# Designing a nanobody against a DinB family protein

The target is a DinB family protein from Bacillota: MNILMQRVIQALSLTNDFYETIEEHCLRFAIPDVPSNTIGEQAYCIIGARESYLKALKAGQWNGFECSLTDSHNKILLINKLKETHTNIEKYLQEVSIDNVNNNLLIDLLEHEVQHHGQLIRYAYANKIGFPKSWNARYTV

The starting nanobody, numbered sequentially like the target: EVQLVESGGGLVQAGGSLRLSCVASGITLGDYSTAWYRQPPGNERDWVATIYDSDPYYADSVKGRFTVSRDNAKNTLYLQMNSLEPEDTATYYCWDSEYFIWGQGTLVTVSS

Here is the predicted structure of the unmutated complex.
Amino acid sequence: MNILMQRVIQALSLTNDFYETIEEHCLRFAIPDVPSNTIGEQAYCIIGARESYLKALKAGQWNGFECSLTDSHNKILLINKLKETHTNIEKYLQEVSIDNVNNNLLIDLLEHEVQHHGQLIRYAYANKIGFPKSWNARYTV
Amino acid sequence: EVQLVESGGGLVQAGGSLRLSCVASGITLGDYSTAWYRQPPGNERDWVATIYDSDPYYADSVKGRFTVSRDNAKNTLYLQMNSLEPEDTATYYCWDSEYFIWGQGTLVTVSS
């Protein structure tokens, strides 16, 4: 497994840490006074992208966005999907040949996940939500 | 400070066994993946085994011979290596995905 794959796995693990830390009622928080969705709806996009990029990696091409999360404001459902999608992507990356993996799709997945980390930092500051230790180590927060 | 420290390496005869340990400090080895890698002399670092939550995953070259496990009370990742072959000679490293941190490694030498 190469450095790109390891960075993808790191990004997935950081996302899961963030959502494990926050309380369920925080999933409804948005950024006041600007157009924004909620912290829970950020996870809908993340989970859907994880599912859709994994399908694309296996198929060899992008096949559109779909997401299996049915309630963006239910912490139990959200965490279960984050864990499921993390495990499925890691298993794929451990099993795929380095020479056969589509690096453009891996970079797209990584960029999508990390840009959500940047957004979530703004949501957390706007709502006075603390960060898990792994985010303090990775980011200047 | 976050640290991973491997131990348990050494010289062993082919067919023998070793148990490697990776002790974490400054973090809790937790709900997300931790892994063993190895670097054979003069070669690149290769994946060996991962444990995610309670689910182990293995490289084909070690399936059935190696077992990865975690003791949460001791904050320690283990690699039980059985039926060792000369091709298993490498420096073995522990990796944590949350902190993207490597240990310093422990040398395993399998003599024929």

All structures and binding effects described here, however plausible, are predicted rather than measured.

## CDR3 and CDR1 along the target's first helix

The first variant changed the binder's Trp95 to Ala, removing a CDR3 ring that lay against the target's Gln6 and Ile9. The modelled interface deteriorated sharply, and no reliable binding position emerged. Alanine's methyl group probably could not fill the space left by the indole.

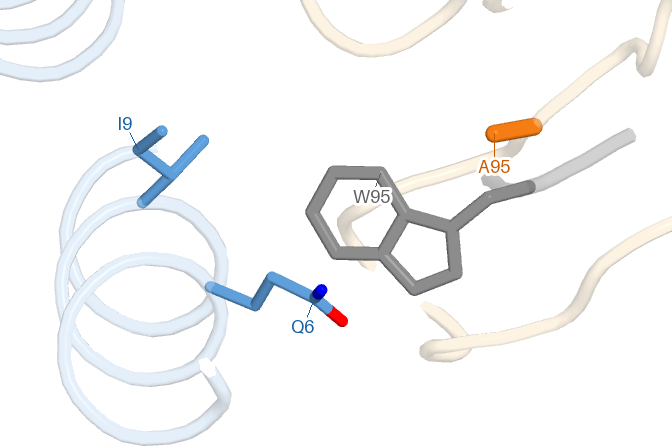
Trp95 to Ala near Gln6 and Ile9, with the old side chain gray, the new one orange and target residues blue. Here and below, any dashes link polar atoms that lie close in one sampled model; the text goes by what most predictions agree on, which may be fewer bonds.

Next came Glu98 to Tyr in CDR3, where the glutamate pressed against another negative charge, the target's Asp17. This variant was far inferior by the score and could not be placed with confidence. The repulsion was gone, but the ring may have been too bulky.

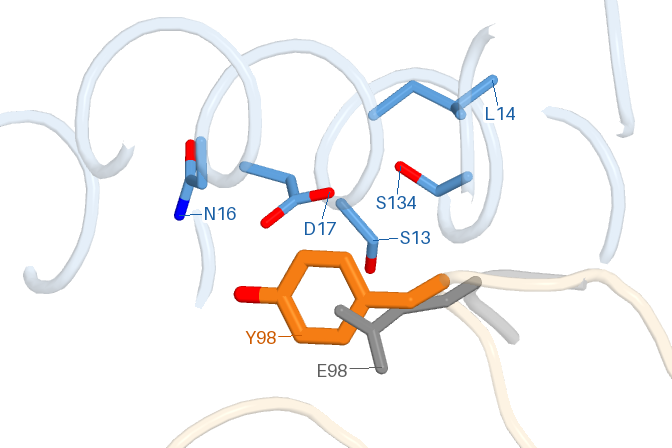
Glu98 to Tyr near the target's Ser13, Leu14 and Asp17.

Tyr32 to Asn replaced a CDR1 ring resting on the target's Asn16 and Asp17. The modelled interface improved, making this the running best. Asn32 made no lasting contact, but hydrogen bonds appeared from the binder's Gly26 backbone to the target's Lys133, and from its Tyr52 to the target's His86. The nanobody may have settled differently.

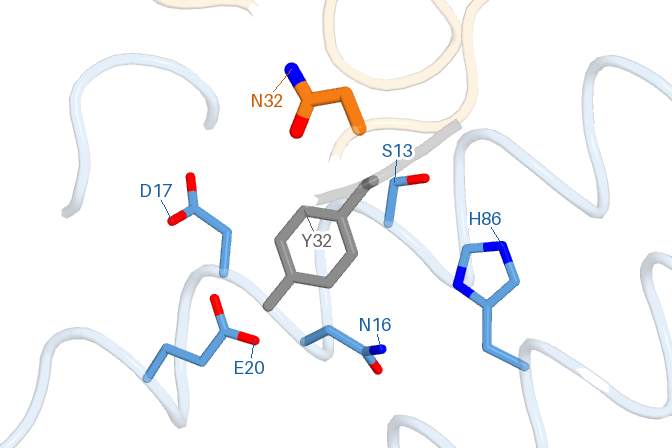
Tyr32 to Asn near the target's Asn16 and Asp17.

## CDR2 and the far end of CDR3

One variant paired Tyr57 to Arg with Phe100 to Leu. The CDR2 tyrosine had touched the target's Lys91 and Gln94, and the CDR3 phenylalanine its Ile3, Gln6, Arg7 and Gln10. The pair was superior by the score and was carried forward. Arg57 formed a salt bridge with Glu90 and a hydrogen bond to Gln94 while still touching Lys91, and Leu100 kept all but the Ile3 contact. The previous variant's new hydrogen bonds disappeared. Charge pairing plausibly helped, though neither mutation was tested alone.

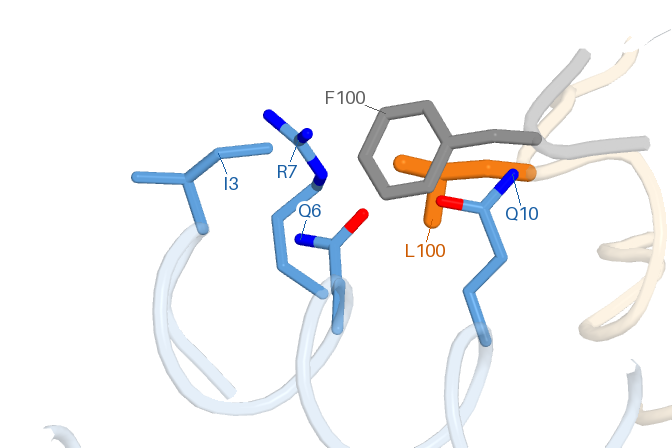
Phe100 to Leu near the target's Ile3, Gln6, Arg7 and Gln10.

Arg57 to Ile then swapped out the side chain engaging the target's Glu90, Lys91 and Gln94. The modelled interface deteriorated severely, leaving no trustworthy arrangement. Short and nonpolar, isoleucine probably suited this polar patch less well than arginine or tyrosine.

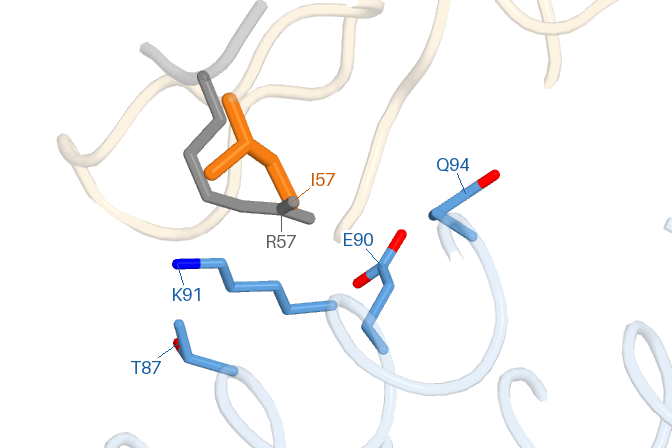
Arg57 to Ile near the target's Glu90, Lys91 and Gln94.

Tyr52 to Lys altered a CDR2 residue that now hydrogen-bonded to the target's Asn16 and leaned on its His86. By the score, the result was far inferior, with no dependable docking. Losing the ring likely mattered, and a positive charge near the target's Lys83 may have added to the cost.

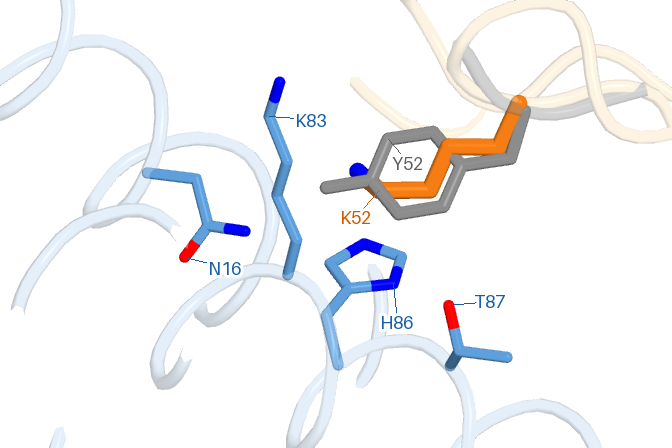
Tyr52 to Lys, overlaid on the earlier pose, near the target's Asn16, Lys83 and His86.

## The middle of CDR3 and its partners

In Glu98 to Ile, the outgoing glutamate touched the target's Ser13 and Asp17 and hydrogen-bonded to its Ser134. The modelled interface improved, and this became the running best. Ile98 kept a backbone hydrogen bond to Gln10 and nestled against Ser13, Leu14 and Ser134. It probably relieved the repulsion and added hydrophobic contact without tyrosine's bulk.

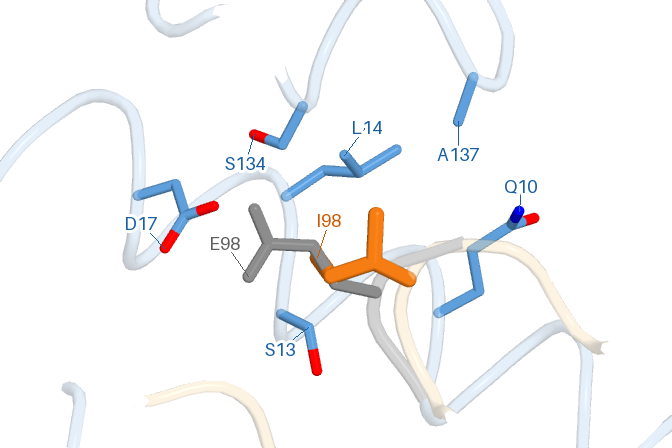
Glu98 to Ile near the target's Ser13, Leu14, Asp17 and Ser134.

Ser97 to Asn came with Tyr99 to Asn. The serine had hydrogen-bonded to the target's Ser13, and the tyrosine had rested on its Ala137. Together they were inferior by the score. Asn97 kept the bond and reached Ile9, Asn99 only grazed Ala137, and the binder's Trp95 left the target's Met1. This variant alone could not separate the two effects.

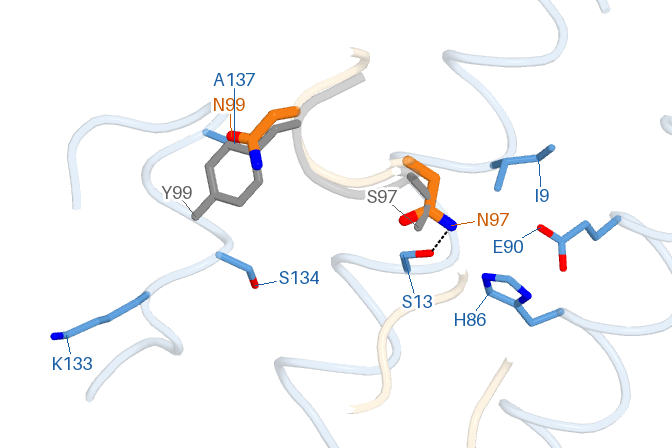
Ser97 to Asn and Tyr99 to Asn near the target's Ile9, Ser13 and Ala137.

The next variant combined Asn32 to Tyr, at a position without steady contact, and Trp95 to Gln, where the ring covered the target's Met1, Gln6 and Ile9. The modelled interface deteriorated. Tyr32 hydrogen-bonded to Asp17, but Gln95 retained only a hydrogen bond to Gln6, and the binder's Trp102 lost its hold on that residue. Reduced packing at 95 would fit the alanine result, though Tyr32 may also have contributed.

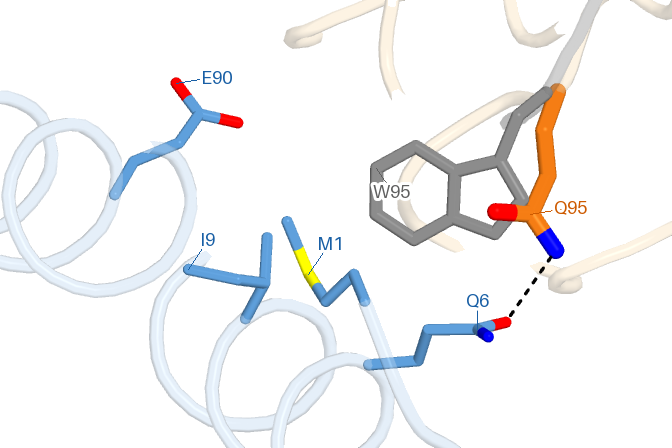
Trp95 to Gln near the target's Met1, Gln6 and Ile9.

## CDR1 and CDR2 around His86 and Glu90

Ser33 to His and Tyr99 to Trp enlarged residues that had, respectively, hydrogen-bonded to the target's Glu90 and touched its Ala137. The variant was inferior to the running best by the score. His33 kept the bond and added His86, while Trp99 added Asn136. However, the binder's Thr50 lost its hydrogen bond to the target's Gln94, and its Trp95 lost one to Gln6. The extra bulk may have shifted the nanobody.

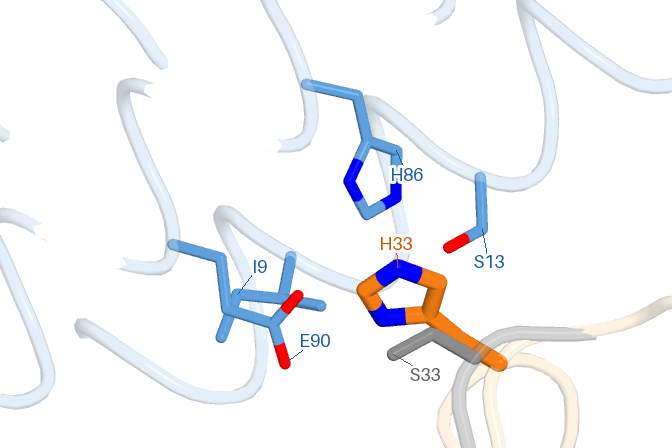
Ser33 to His near the target's His86 and Glu90.

Tyr52 to Asn was joined by Ser97 to Leu. The tyrosine had contacted the target's Asn16, Lys83 and His86, and the serine had bonded to its Ser13. A steep deterioration of the modelled interface followed, with no convincing placement. Losing either the ring or serine's small hydroxyl group could have been responsible.

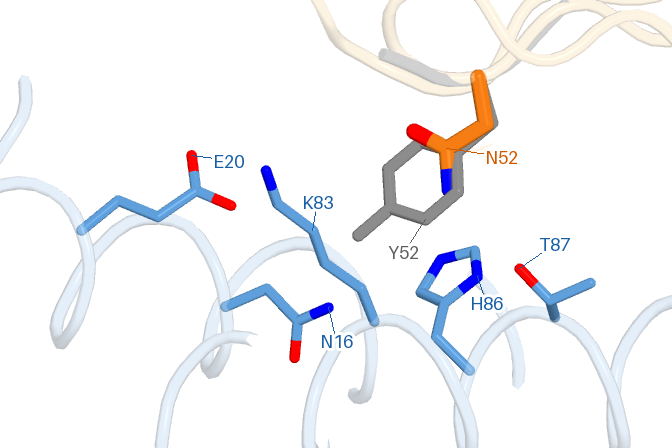
Tyr52 to Asn, overlaid on the earlier pose, near the target's Asn16, Lys83 and His86.

Ser33 to Tyr and Ile98 to Asn changed the residue bonded to the target's Glu90 and the one against its Ser13, Leu14 and Ser134. This combination scored as inferior. Tyr33 hydrogen-bonded to Asn16 instead, the binder's Tyr52 lost Asn16 and His86, and Asn98 lost Leu14 and Ser134. Crowding at 33, poorer packing at 98, or both could explain it.

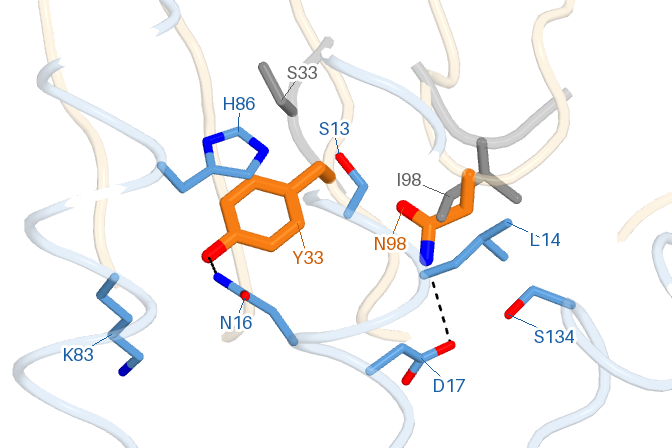
Ser33 to Tyr and Ile98 to Asn near the target's Leu14, Asn16, His86 and Ser134.

## The rim of the interface

Tyr99 to Asn was then tried alone, removing the ring on the target's Ala137. The modelled interface was essentially unchanged, although Asn99 merely brushed Gln10 and Ala137. The ring seemed dispensable, pointing to Ser97 to Asn as the likelier problem in the earlier pair.

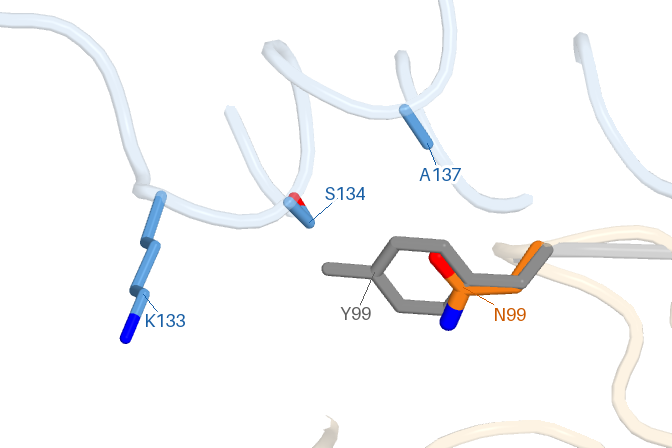
Tyr99 to Asn near the target's Ala137.

Leu100 to Pro replaced a side chain lying across the target's Gln6, Arg7 and Gln10. It was about level by the score, so the leucine stayed. Pro100 touched only Gln10, but a new hydrogen bond from the binder's Tyr99 backbone to Gln10 may have compensated.

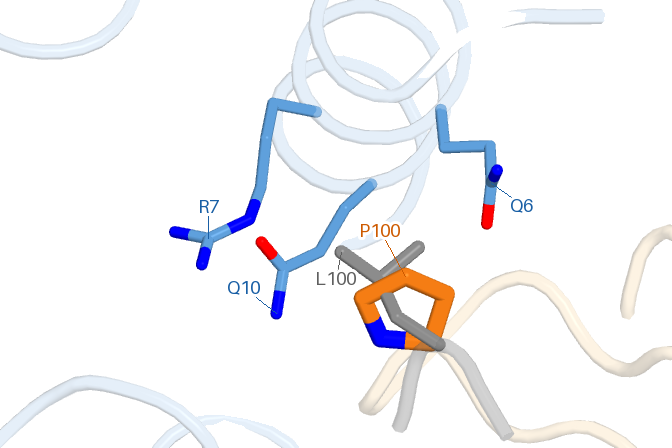
Leu100 to Pro near the target's Gln6, Arg7 and Gln10.

Asn32 to Trp and Asp55 to Asn altered two residues with no consistent target contact. The modelled interface improved, and both mutations entered the running best. Trp32 lay against the target's Asp17 and Ser134, while Asn55 still made no steady contact. The indole may have helped by spanning two helices, but removing the charge at 55 could also have mattered.

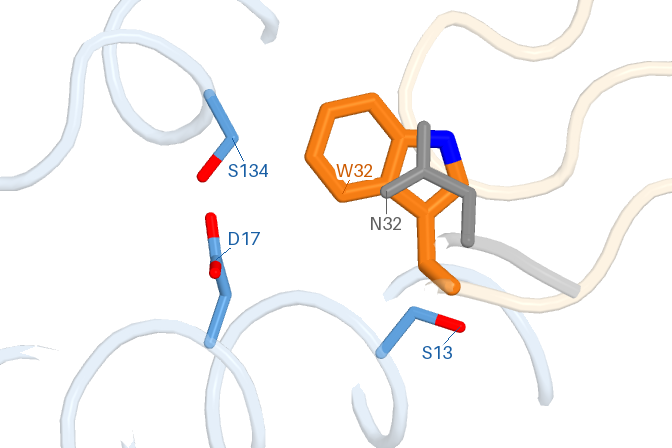
Asn32 to Trp near the target's Asp17 and Ser134.

Asp53 to Ser changed a CDR2 residue that formed a salt bridge with the target's Lys83. The variant was comparable by the score and was not kept. Ser53 still touched Lys83, and its hydrogen bond apparently stood in for the charge pair.

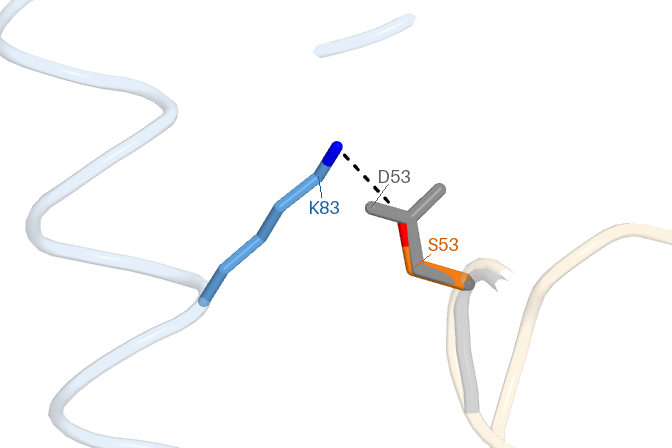
Asp53 to Ser near the target's Lys83.

## What this target wants from a binder

The best design overall carried Tyr32 to Trp, Asp55 to Asn, Tyr57 to Arg, Glu98 to Ile and Phe100 to Leu. It was far superior to the start by the score, with a confidently predicted interface.

Its sequence: EVQLVESGGGLVQAGGSLRLSCVASGITLGDWSTAWYRQPPGNERDWVATIYDSNPRYADSVKGRFTVSRDNAKNTLYLQMNSLEPEDTATYYCWDSIYLIWGQGTLVTVSS

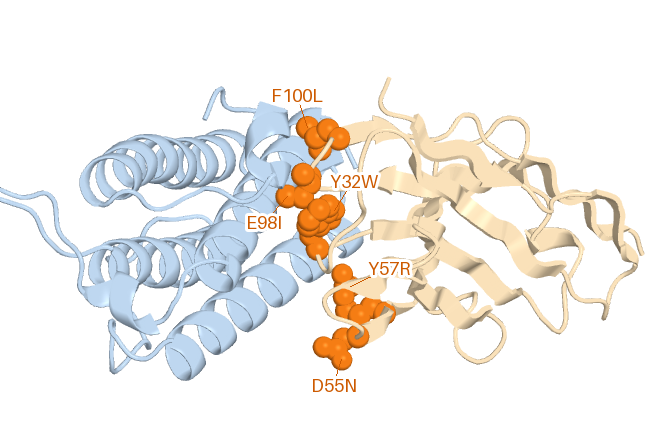
The final complex, with the target pale blue, the binder pale orange and side chains that differ from the start as orange spheres.

The predictions favor large aromatics at two binder positions: Trp95 over the target's Met1, Gln6 and Ile9, and Tyr52 against its Asn16, Lys83 and His86. They also favor a long, positive Arg57 beside the target's Glu90 and Gln94, and a compact, hydrophobic Ile98 against its Leu14.

Paired mutations suggest, less firmly, keeping small serines at binder positions 33 and 97 for hydrogen bonds to the target's Glu90 and Ser13, and placing tryptophan at 32. Positions 53, 99 and 100 tolerated the single substitutions tried.

The models argue against shrinking Trp95, giving up the ring at 52, putting isoleucine at 57, or placing an acid or a bulky ring at 98.